# Designing a minibinder against an acylphosphatase

The target is an acylphosphatase from Anaerolineae, and the binder is an 82-residue miniprotein.

Target sequence: MAARSRSRQGGRSCFRAVVHGHVQGVNFRYYTCVKARTLDLVGYVRNLSRGRVEVVAQGQERSLQRLLSWLHAGPPWAHVSHVDVCWRSPEGEYQHFGVRY

Starting binder: SERRYLRRVLRLAARRTRSPAVRRVLREAVRVVPGMDPEDVRGILAALRAAFPAAPAGVPAPPGLRPPPFRLRLTEEELRLQ

Predicted starting complex, target first:
Amino acid sequence: MAARSRSRQGGRSCFRAVVHGHVQGVNFRYYTCVKARTLDLVGYVRNLSRGRVEVVAQGQERSLQRLLSWLHAGPPWAHVSHVDVCWRSPEGEYQHFGVRY
Amino acid sequence: SERRYLRRVLRLAARRTRSPAVRRVLREAVRVVPGMDPEDVRGILAALRAAFPAAPAGVPAPPGLRPPPFRLRLTEEELRLQ
């Protein structure tokens, strides 16, 4: 059985998270990119209206859970009140993780 | 400039923290200030001013003389600066 050939594909997932709180104007997007890239995730982060931040991330489920856990704390200057998350099937479009404007 | 002031405060906090993990985060923050969006620079400076609304009386304005005590939202154990 070729378990090694399926390990990345078999664990791949995607989520969309909306981060609430004092999360804009605190370099949230930069730190999210650093964290996601360290975890070998693809997708994007962007500012939304009403002071929120959107994160779409795709990759290994364990790495996604680590990113999601980090989003509840945020970067040094942020105050995260809550995170809405929706898990979904991988989209297959992303080649890197970056800021979307 | 606001970026130069922010970098000085972050360097001082990095020297003063007893946590190696917090020090590492603060040092990385210093490195990224030049490329930081102006909105984020102003936001972090506003948060610092809200925590420390005035410089100590009788001291020249350089931010390195006395670091403001502050709490950052890292992990709670990483944010316990004394």
């Amino acid at each position: 059985m070729a378990a090694r050939s399926r390990s990345r594909q078999g664990g791949r997932s995607c989520f969309r998270a909306v981060v609430h709180g004092h999360v804009q104007g605190v370099n949230f997007r930069y730190y999210t990119c650093v964290k996601a890239r360290t975890l070998d995730l693809v997708g994007y982060v962007r500012n939304l209206s009403r002071g929120r931040v959107e994160v779409v991330a795709q990759g290994q489920e364990r790495s996604l859970q680590r990113l999601l856990s980090w989003l509840h704390a945020g970067p040094p200057w942020a105050h995260v009140s809550h995170v809405d998350v929706c898990w979904r099937s991988p989209e297959g479009e992303y080649q890197h993780f970056g800021v979307r404007y | 400039s606001e970026r130069r002031y922010l970098r000085r405060v972050l360097r001082l906090a990095a020297r003063r923290t007893r946590s190696p993990a917090v020090r590492r985060v603060l040092r990385e923050a210093v490195r990224v200030v030049p490329g930081m969006d102006p909105e984020d620079v102003r936001g972090i400076l506003a948060a610092l001013r809200a925590a420390f609304p005035a410089a100590p009386a009788g001291v020249p304005a350089p931010p390195g003389l006395r670091p403001p005590p502050f709490r950052l939202r890292l992990t709670e154990e990483e944010l316990r600066l004394q």

The target's site comprises loop residues H22, G25 to N27, G74 to H79 and Y101, helical residues R29 to Y31 and A73, and strand residue N47. All structures and changes in binding here are computed, not measured.

Each mutant is made from, and compared with, the best binder so far, called the working design. Mutations are always in the binder, and the residues they contact are the target's.

## Mutant 1

Problem: I44M alters helix 3. The starting binder has no reliable placement on the target, so I44 has no known partners. What is the verdict?

Solution: Neutral, by prediction. The binder remains unplaced, and I44 stays.

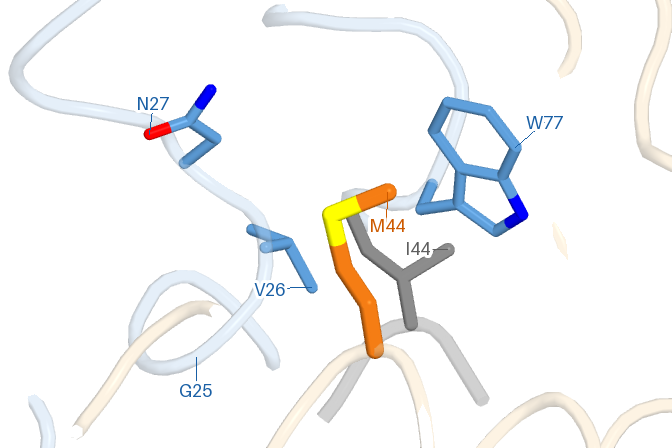
I44M, with the old side chain gray, the new one orange, and target G25, V26, N27 and W77 blue. Throughout, dashed lines are the polar contacts of just the one model drawn; a bond that most other predictions lack is treated as absent in the text.

## Mutant 2

Problem: A29, in helix 2, also has no known partners. Would A29M hurt how the binder sticks?

Solution: No, it likely has no real effect. A longer hydrophobic side chain does not settle the binder, and it is not kept.

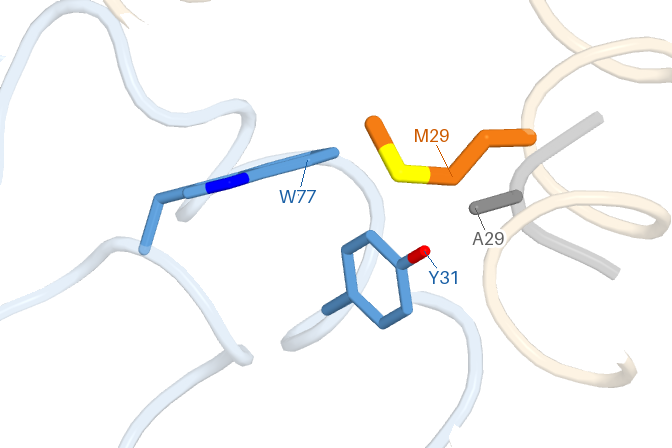
A29M beside target Y31 and W77.

## Mutant 3

Problem: D40L removes a charge from helix 3, whose contacts are still undefined. With this swap, does the binder hold on any differently?

Solution: Yes, it is predicted to lose hold. Neither version docks reliably, so contacts cannot explain why. D40 stays.

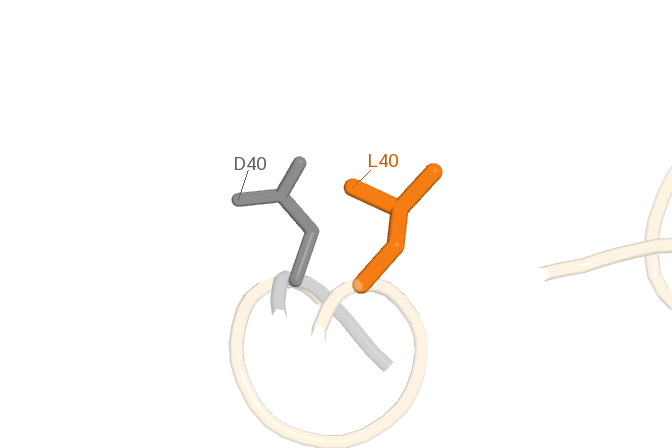
D40L, with the old binder laid onto the new pose and no target residue close enough to draw.

## Mutant 4

Problem: A29Q puts an amide in helix 2 of the unplaced binder. Is binding diminished?

Solution: No, predicted binding is enhanced. The binder now takes a definite position, with Q29 against target W77. Since methionine offers similar reach without helping, the polar amide probably matters. A29Q enters the working design.

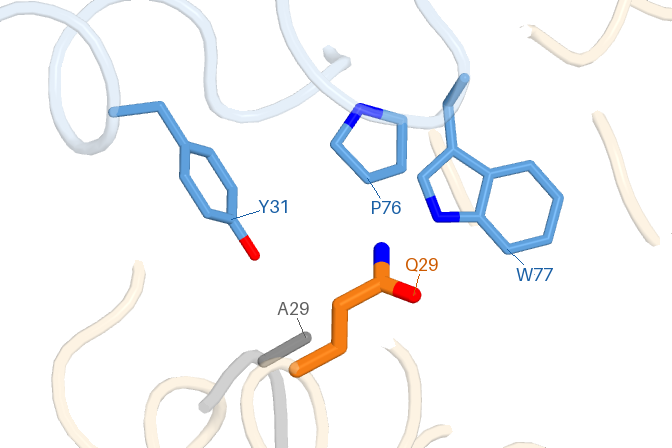
A29Q beside target Y31, P76 and W77.

## Mutant 5

Problem: In helix 2, E28 grazes target Y31 and Q29 rests against W77. Does E28W+Q29P compromise recognition?

Solution: Yes, predicted recognition is severely compromised, and the binder loses its defined placement. Proline removes the amide and probably disrupts the helix, though the bulky tryptophan may share the blame. Both are dropped.

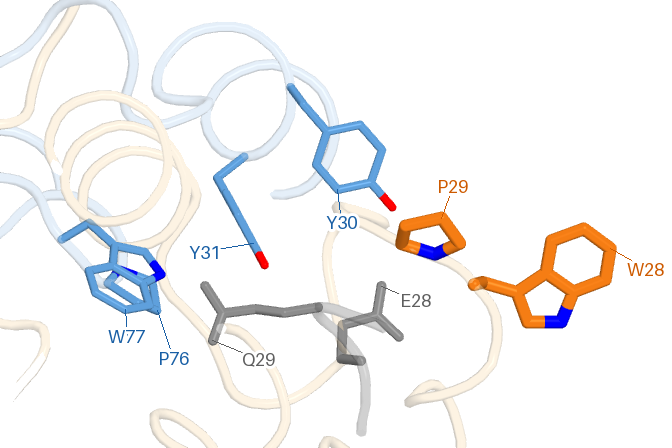
E28W+Q29P laid onto the earlier pose, with target Y30, Y31, P76 and W77.

## Mutant 6

Problem: G35, at the end of helix 2, makes no lasting target contact. What is the verdict on G35F?

Solution: Beneficial, by prediction. F35 meets target Y30, plausibly burying aromatic surface that glycine cannot cover. The binder shifts: D37 gains target Y101 and L74 gains W77, while P68 leaves H22 and F70 leaves W77. G35F is kept.

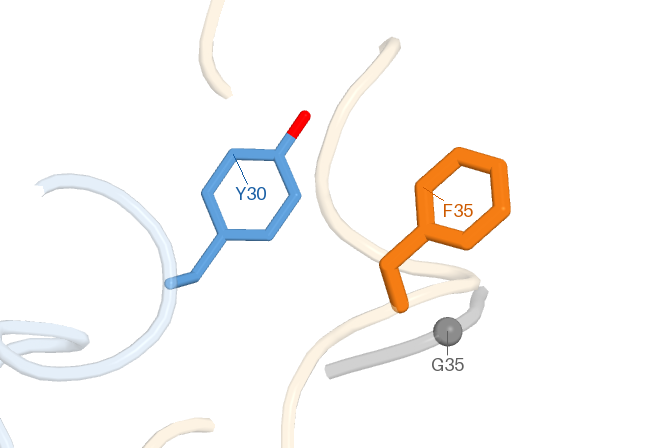
G35F beside target Y30.

## Mutant 7

Problem: Loop residue D37 forms a salt bridge with target R29 and lies against Y101, hydrogen-bonding to it. I44 contacts V26 and W77, and loop residue R71 brushes H79. Would D37M+I44F+R71N hurt binding?

Solution: Yes, it is predicted to hurt badly, and no dependable docking remains. Methionine cannot replace the carboxylate's polar bonds, and phenylalanine may crowd the interface, but the effects cannot be separated. None is kept.

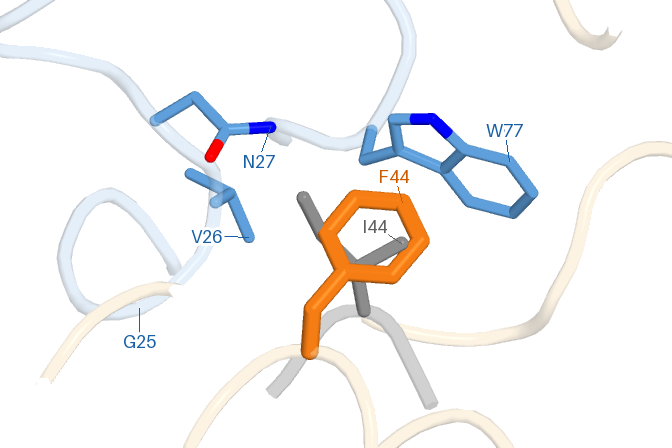
I44F beside target G25, V26, N27 and W77.

## Mutant 8

Problem: E28 lies against target Y31, and I44 against V26 and W77. If we swap in E28R+I44F, does the hold change?

Solution: Yes, the modelled hold is far weaker, and the binder again has no clear placement. Two failures sharing I44F suggest that a rigid ring fits poorly here, although neither isolates it. The working design stands.

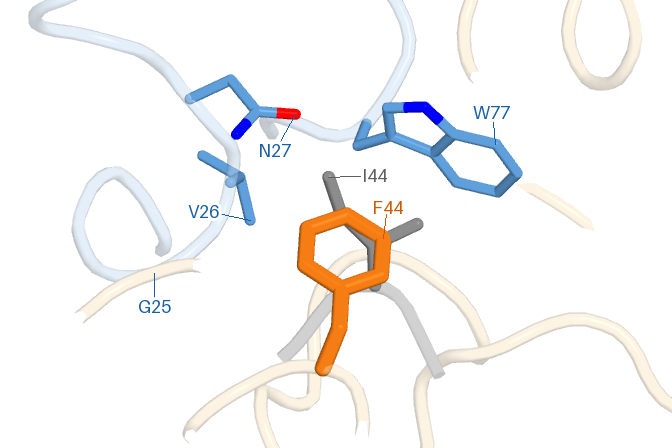
I44F with target G25, V26, N27 and W77.

## Mutant 9

Problem: V32, in helix 2, leans on target Y30. Is binding diminished by V32I?

Solution: No, computed binding is about the same. I32 reaches Y31 as well as Y30, so the extra carbon seems to fit without adding much. V32 stays.

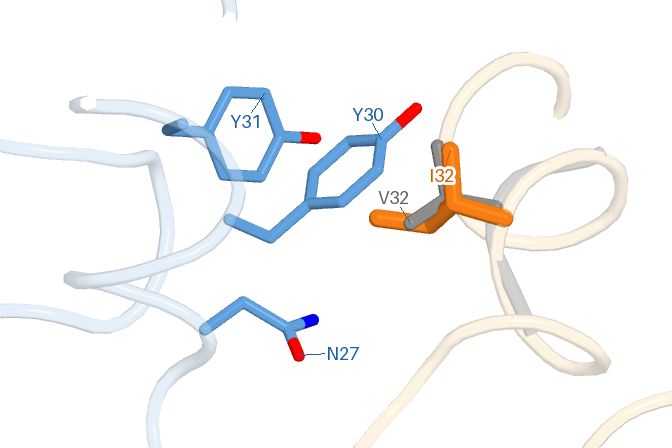
V32I beside target N27, Y30 and Y31.

## Mutant 10

Problem: V32 contacts target Y30, while in the binder's long final loop P69 skims H22 and L74 rests on W77. Does V32F+P69N+L74M compromise recognition?

Solution: Yes, recognition is predicted to suffer. The binder shifts, with F32 against Y30 and Y31, N69 faintly touching A73 and P75 to A78, and M74 meeting Y31 instead of W77. The large ring may displace helix 2, but the loop changes could also be responsible. All are discarded.

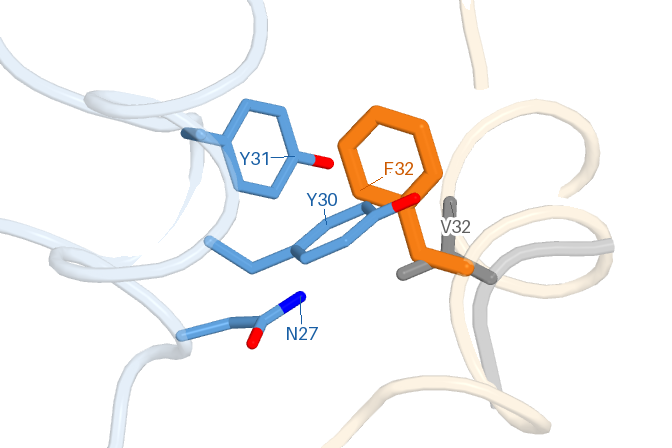
V32F beside target N27, Y30 and Y31.

## Mutant 11

Problem: Neither A51 in helix 3 nor F70 in the final loop touches the target consistently. What is the verdict on A51S+F70N?

Solution: Beneficial, as modelled. Neither new residue makes a stable contact, so the effect seems indirect. The binder moves, and E28 gains a hydrogen bond to target Y31. At target W77, Q29 trades a hydrogen bond for packing, while A47 and L74 loosen. Both mutations are kept.

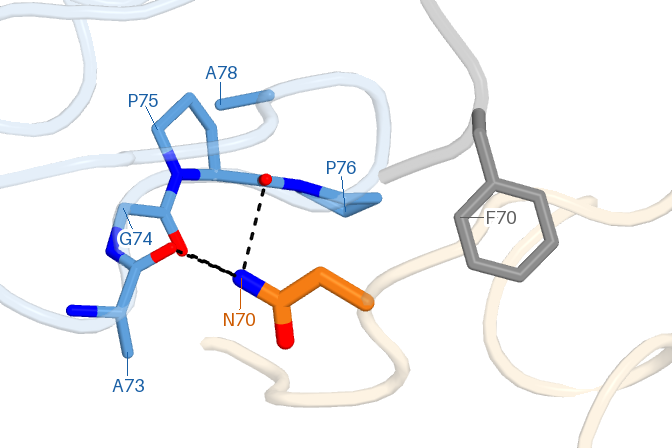
F70N, with the old binder laid onto the new pose, near target A73 to P76 and A78.

## Mutant 12

Problem: In helix 3, E39 forms a salt bridge with target R29 and a hydrogen bond to N47, I44 contacts V26 and W77, and A47 grazes W77. Would E39P+I44V+A47G hurt how the binder sticks?

Solution: Yes, it is expected to hurt greatly. P39 only brushes G25, V44 keeps W77 but loses V26, and G47 has no lasting partner. D37 and D40 also stop packing against Y101 and G25, respectively. Lost polar bonds, shorter side chains and a less stable helix may all contribute. None is kept.

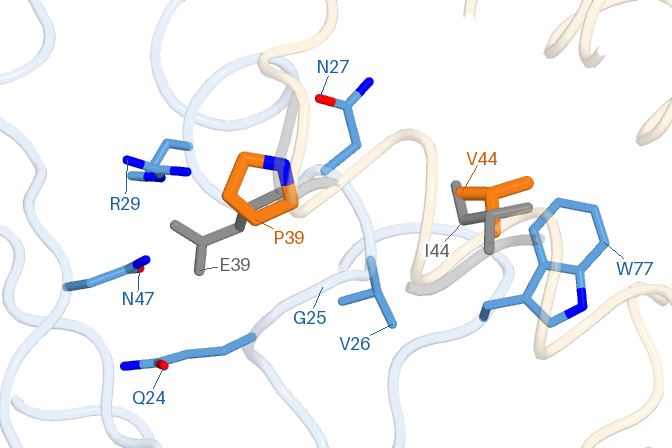
E39P and I44V with target residues including V26, R29, N47 and W77.

## Mutant 13

Problem: E39 bonds to target R29 and N47, L48 in helix 3 just reaches W77, and loop residue A55 has no regular partner. With E39D+L48V+A55L, does the binder hold on differently?

Solution: Yes, it is predicted to hold on better. D39 preserves both polar bonds, V48 and A47 settle against W77, and L55 makes no lasting contact. Shorter side chains at 39 and 48 may let helix 3 sit closer. All three join the working design.

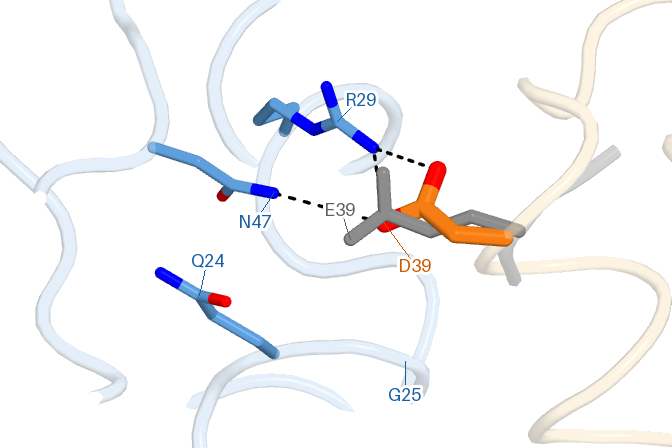
E39D beside target Q24, G25, R29 and N47.

## Mutant 14

Problem: F35 rests on target Y30, D39 bonds to R29 and N47, and loop residue P68 has no stable partner. Is binding diminished by F35L+D39E+P68G?

Solution: Yes, computed binding is greatly diminished. L35 still meets Y30, and E39 bonds to N47 but lacks the salt bridge. As the binder shifts, D37 stops packing against R29, though Q29 gains a hydrogen bond to W77. A weaker grip on target R29 is one plausible cause, and the lost aromatic ring another. The mutant is dropped.

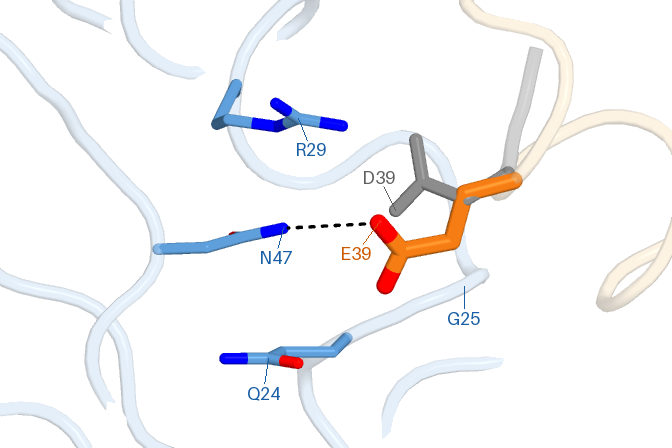
D39E beside target Q24, G25, R29 and N47.

## Mutant 15

Problem: V32 sits against target Y30. Does V32A compromise recognition?

Solution: Yes, predicted recognition falls sharply. A32 still touches Y30, but E28 loses its hydrogen bond to Y31 and A47 its packing against W77. Since isoleucine is tolerated, a medium-sized branched side chain probably helps seat both helices. V32 stays.

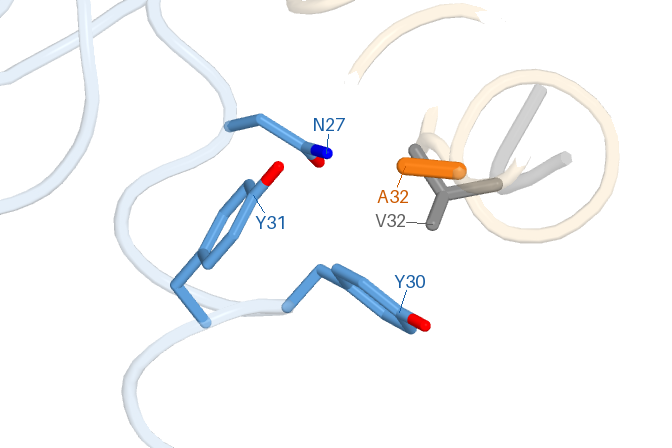
V32A beside target N27, Y30 and Y31.

## Mutant 16

Problem: V9 in helix 1 and loop residues P56, P68 and T75 all lack persistent target contacts. What is the verdict on V9L+P56L+P68A+T75S?

Solution: Beneficial, by prediction. The new residues also lack such contacts, but the binder shifts: S51 hydrogen-bonds to target W77, P69 rests against H22, and N70 hydrogen-bonds to H22. Removing two prolines may let the loop rearrange, though no single mutation can take credit. All four are kept.

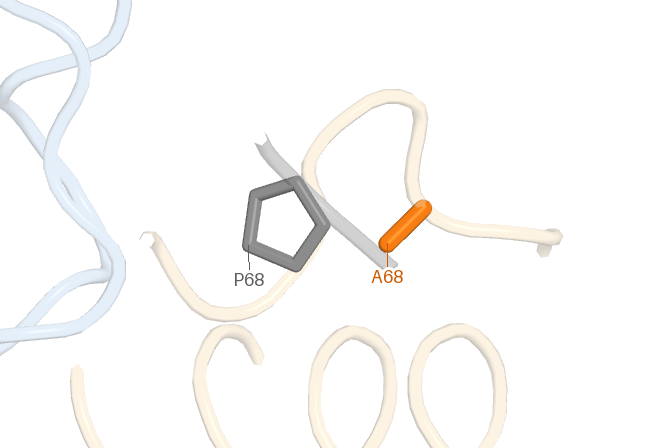
P68A, with the old binder laid onto the new pose and no target residue close enough to draw.

## Mutant 17

Problem: Loop residue R71 hydrogen-bonds through its backbone to target H79. Would R71I hurt binding?

Solution: Yes, it is predicted to hurt. I71 only grazes H22. L72 trades P76 for A78 and H79, and L74 gains W77, but P69 leaves H22 and N70 loses its bond to the W77 backbone. Branching close to the backbone may favor a less suitable loop shape. R71 stays.

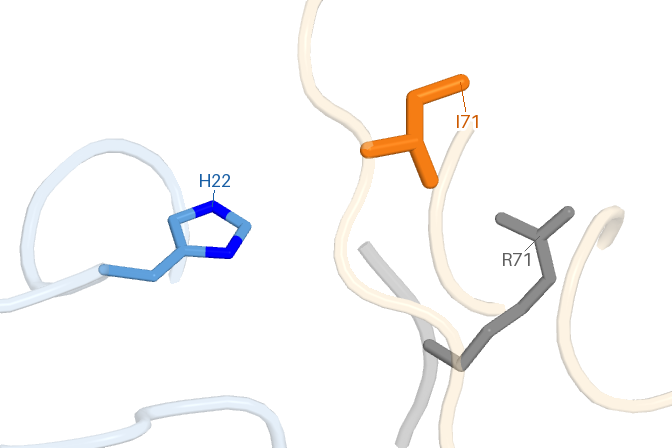
R71I, with the old binder laid onto the new pose, near target H22.

## The final design

Mutant 16 is the best overall, with far better predicted binding than the start and a confidently modelled interface. It carries V9L+A29Q+G35F+E39D+L48V+A51S+A55L+P56L+P68A+F70N+T75S.

Final sequence: SERRYLRRLLRLAARRTRSPAVRRVLREQVRVVPFMDPDDVRGILAAVRASFPALLAGVPAPPGLRPAPNRLRLSEEELRLQ

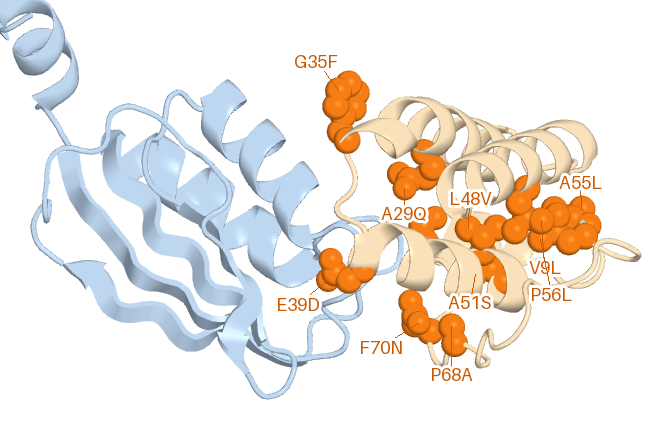
The final complex, with the target pale blue, the binder pale orange, and side chains that differ from the start as orange spheres.

## What this target wants

The predictions favor surrounding target W77 with aliphatic side chains (binder V25, L26, I44, A47, V48 and L72), edged by polar Q29 and S51. Q29 also hydrogen-bonds to target Y31. Against target Y30, they favor phenylalanine at binder position 35 and valine or isoleucine at 32.

They also favor an acidic cluster facing target R29. Binder D37, D39 and D40 all form salt bridges with it, and D40 hydrogen-bonds to the target backbone from G25 to N27. Binder loop residues P69 to R73 complete the interface along target H22 and A73 to H79, often through backbone hydrogen bonds.

The predictions argue against alanine at binder position 32, leucine at 40 and isoleucine at 71. With less certainty, because these mutations come in combinations, they also discourage proline or glycine in the contacting helices, phenylalanine at 32 or 44, and removing the acids at 37 or 39.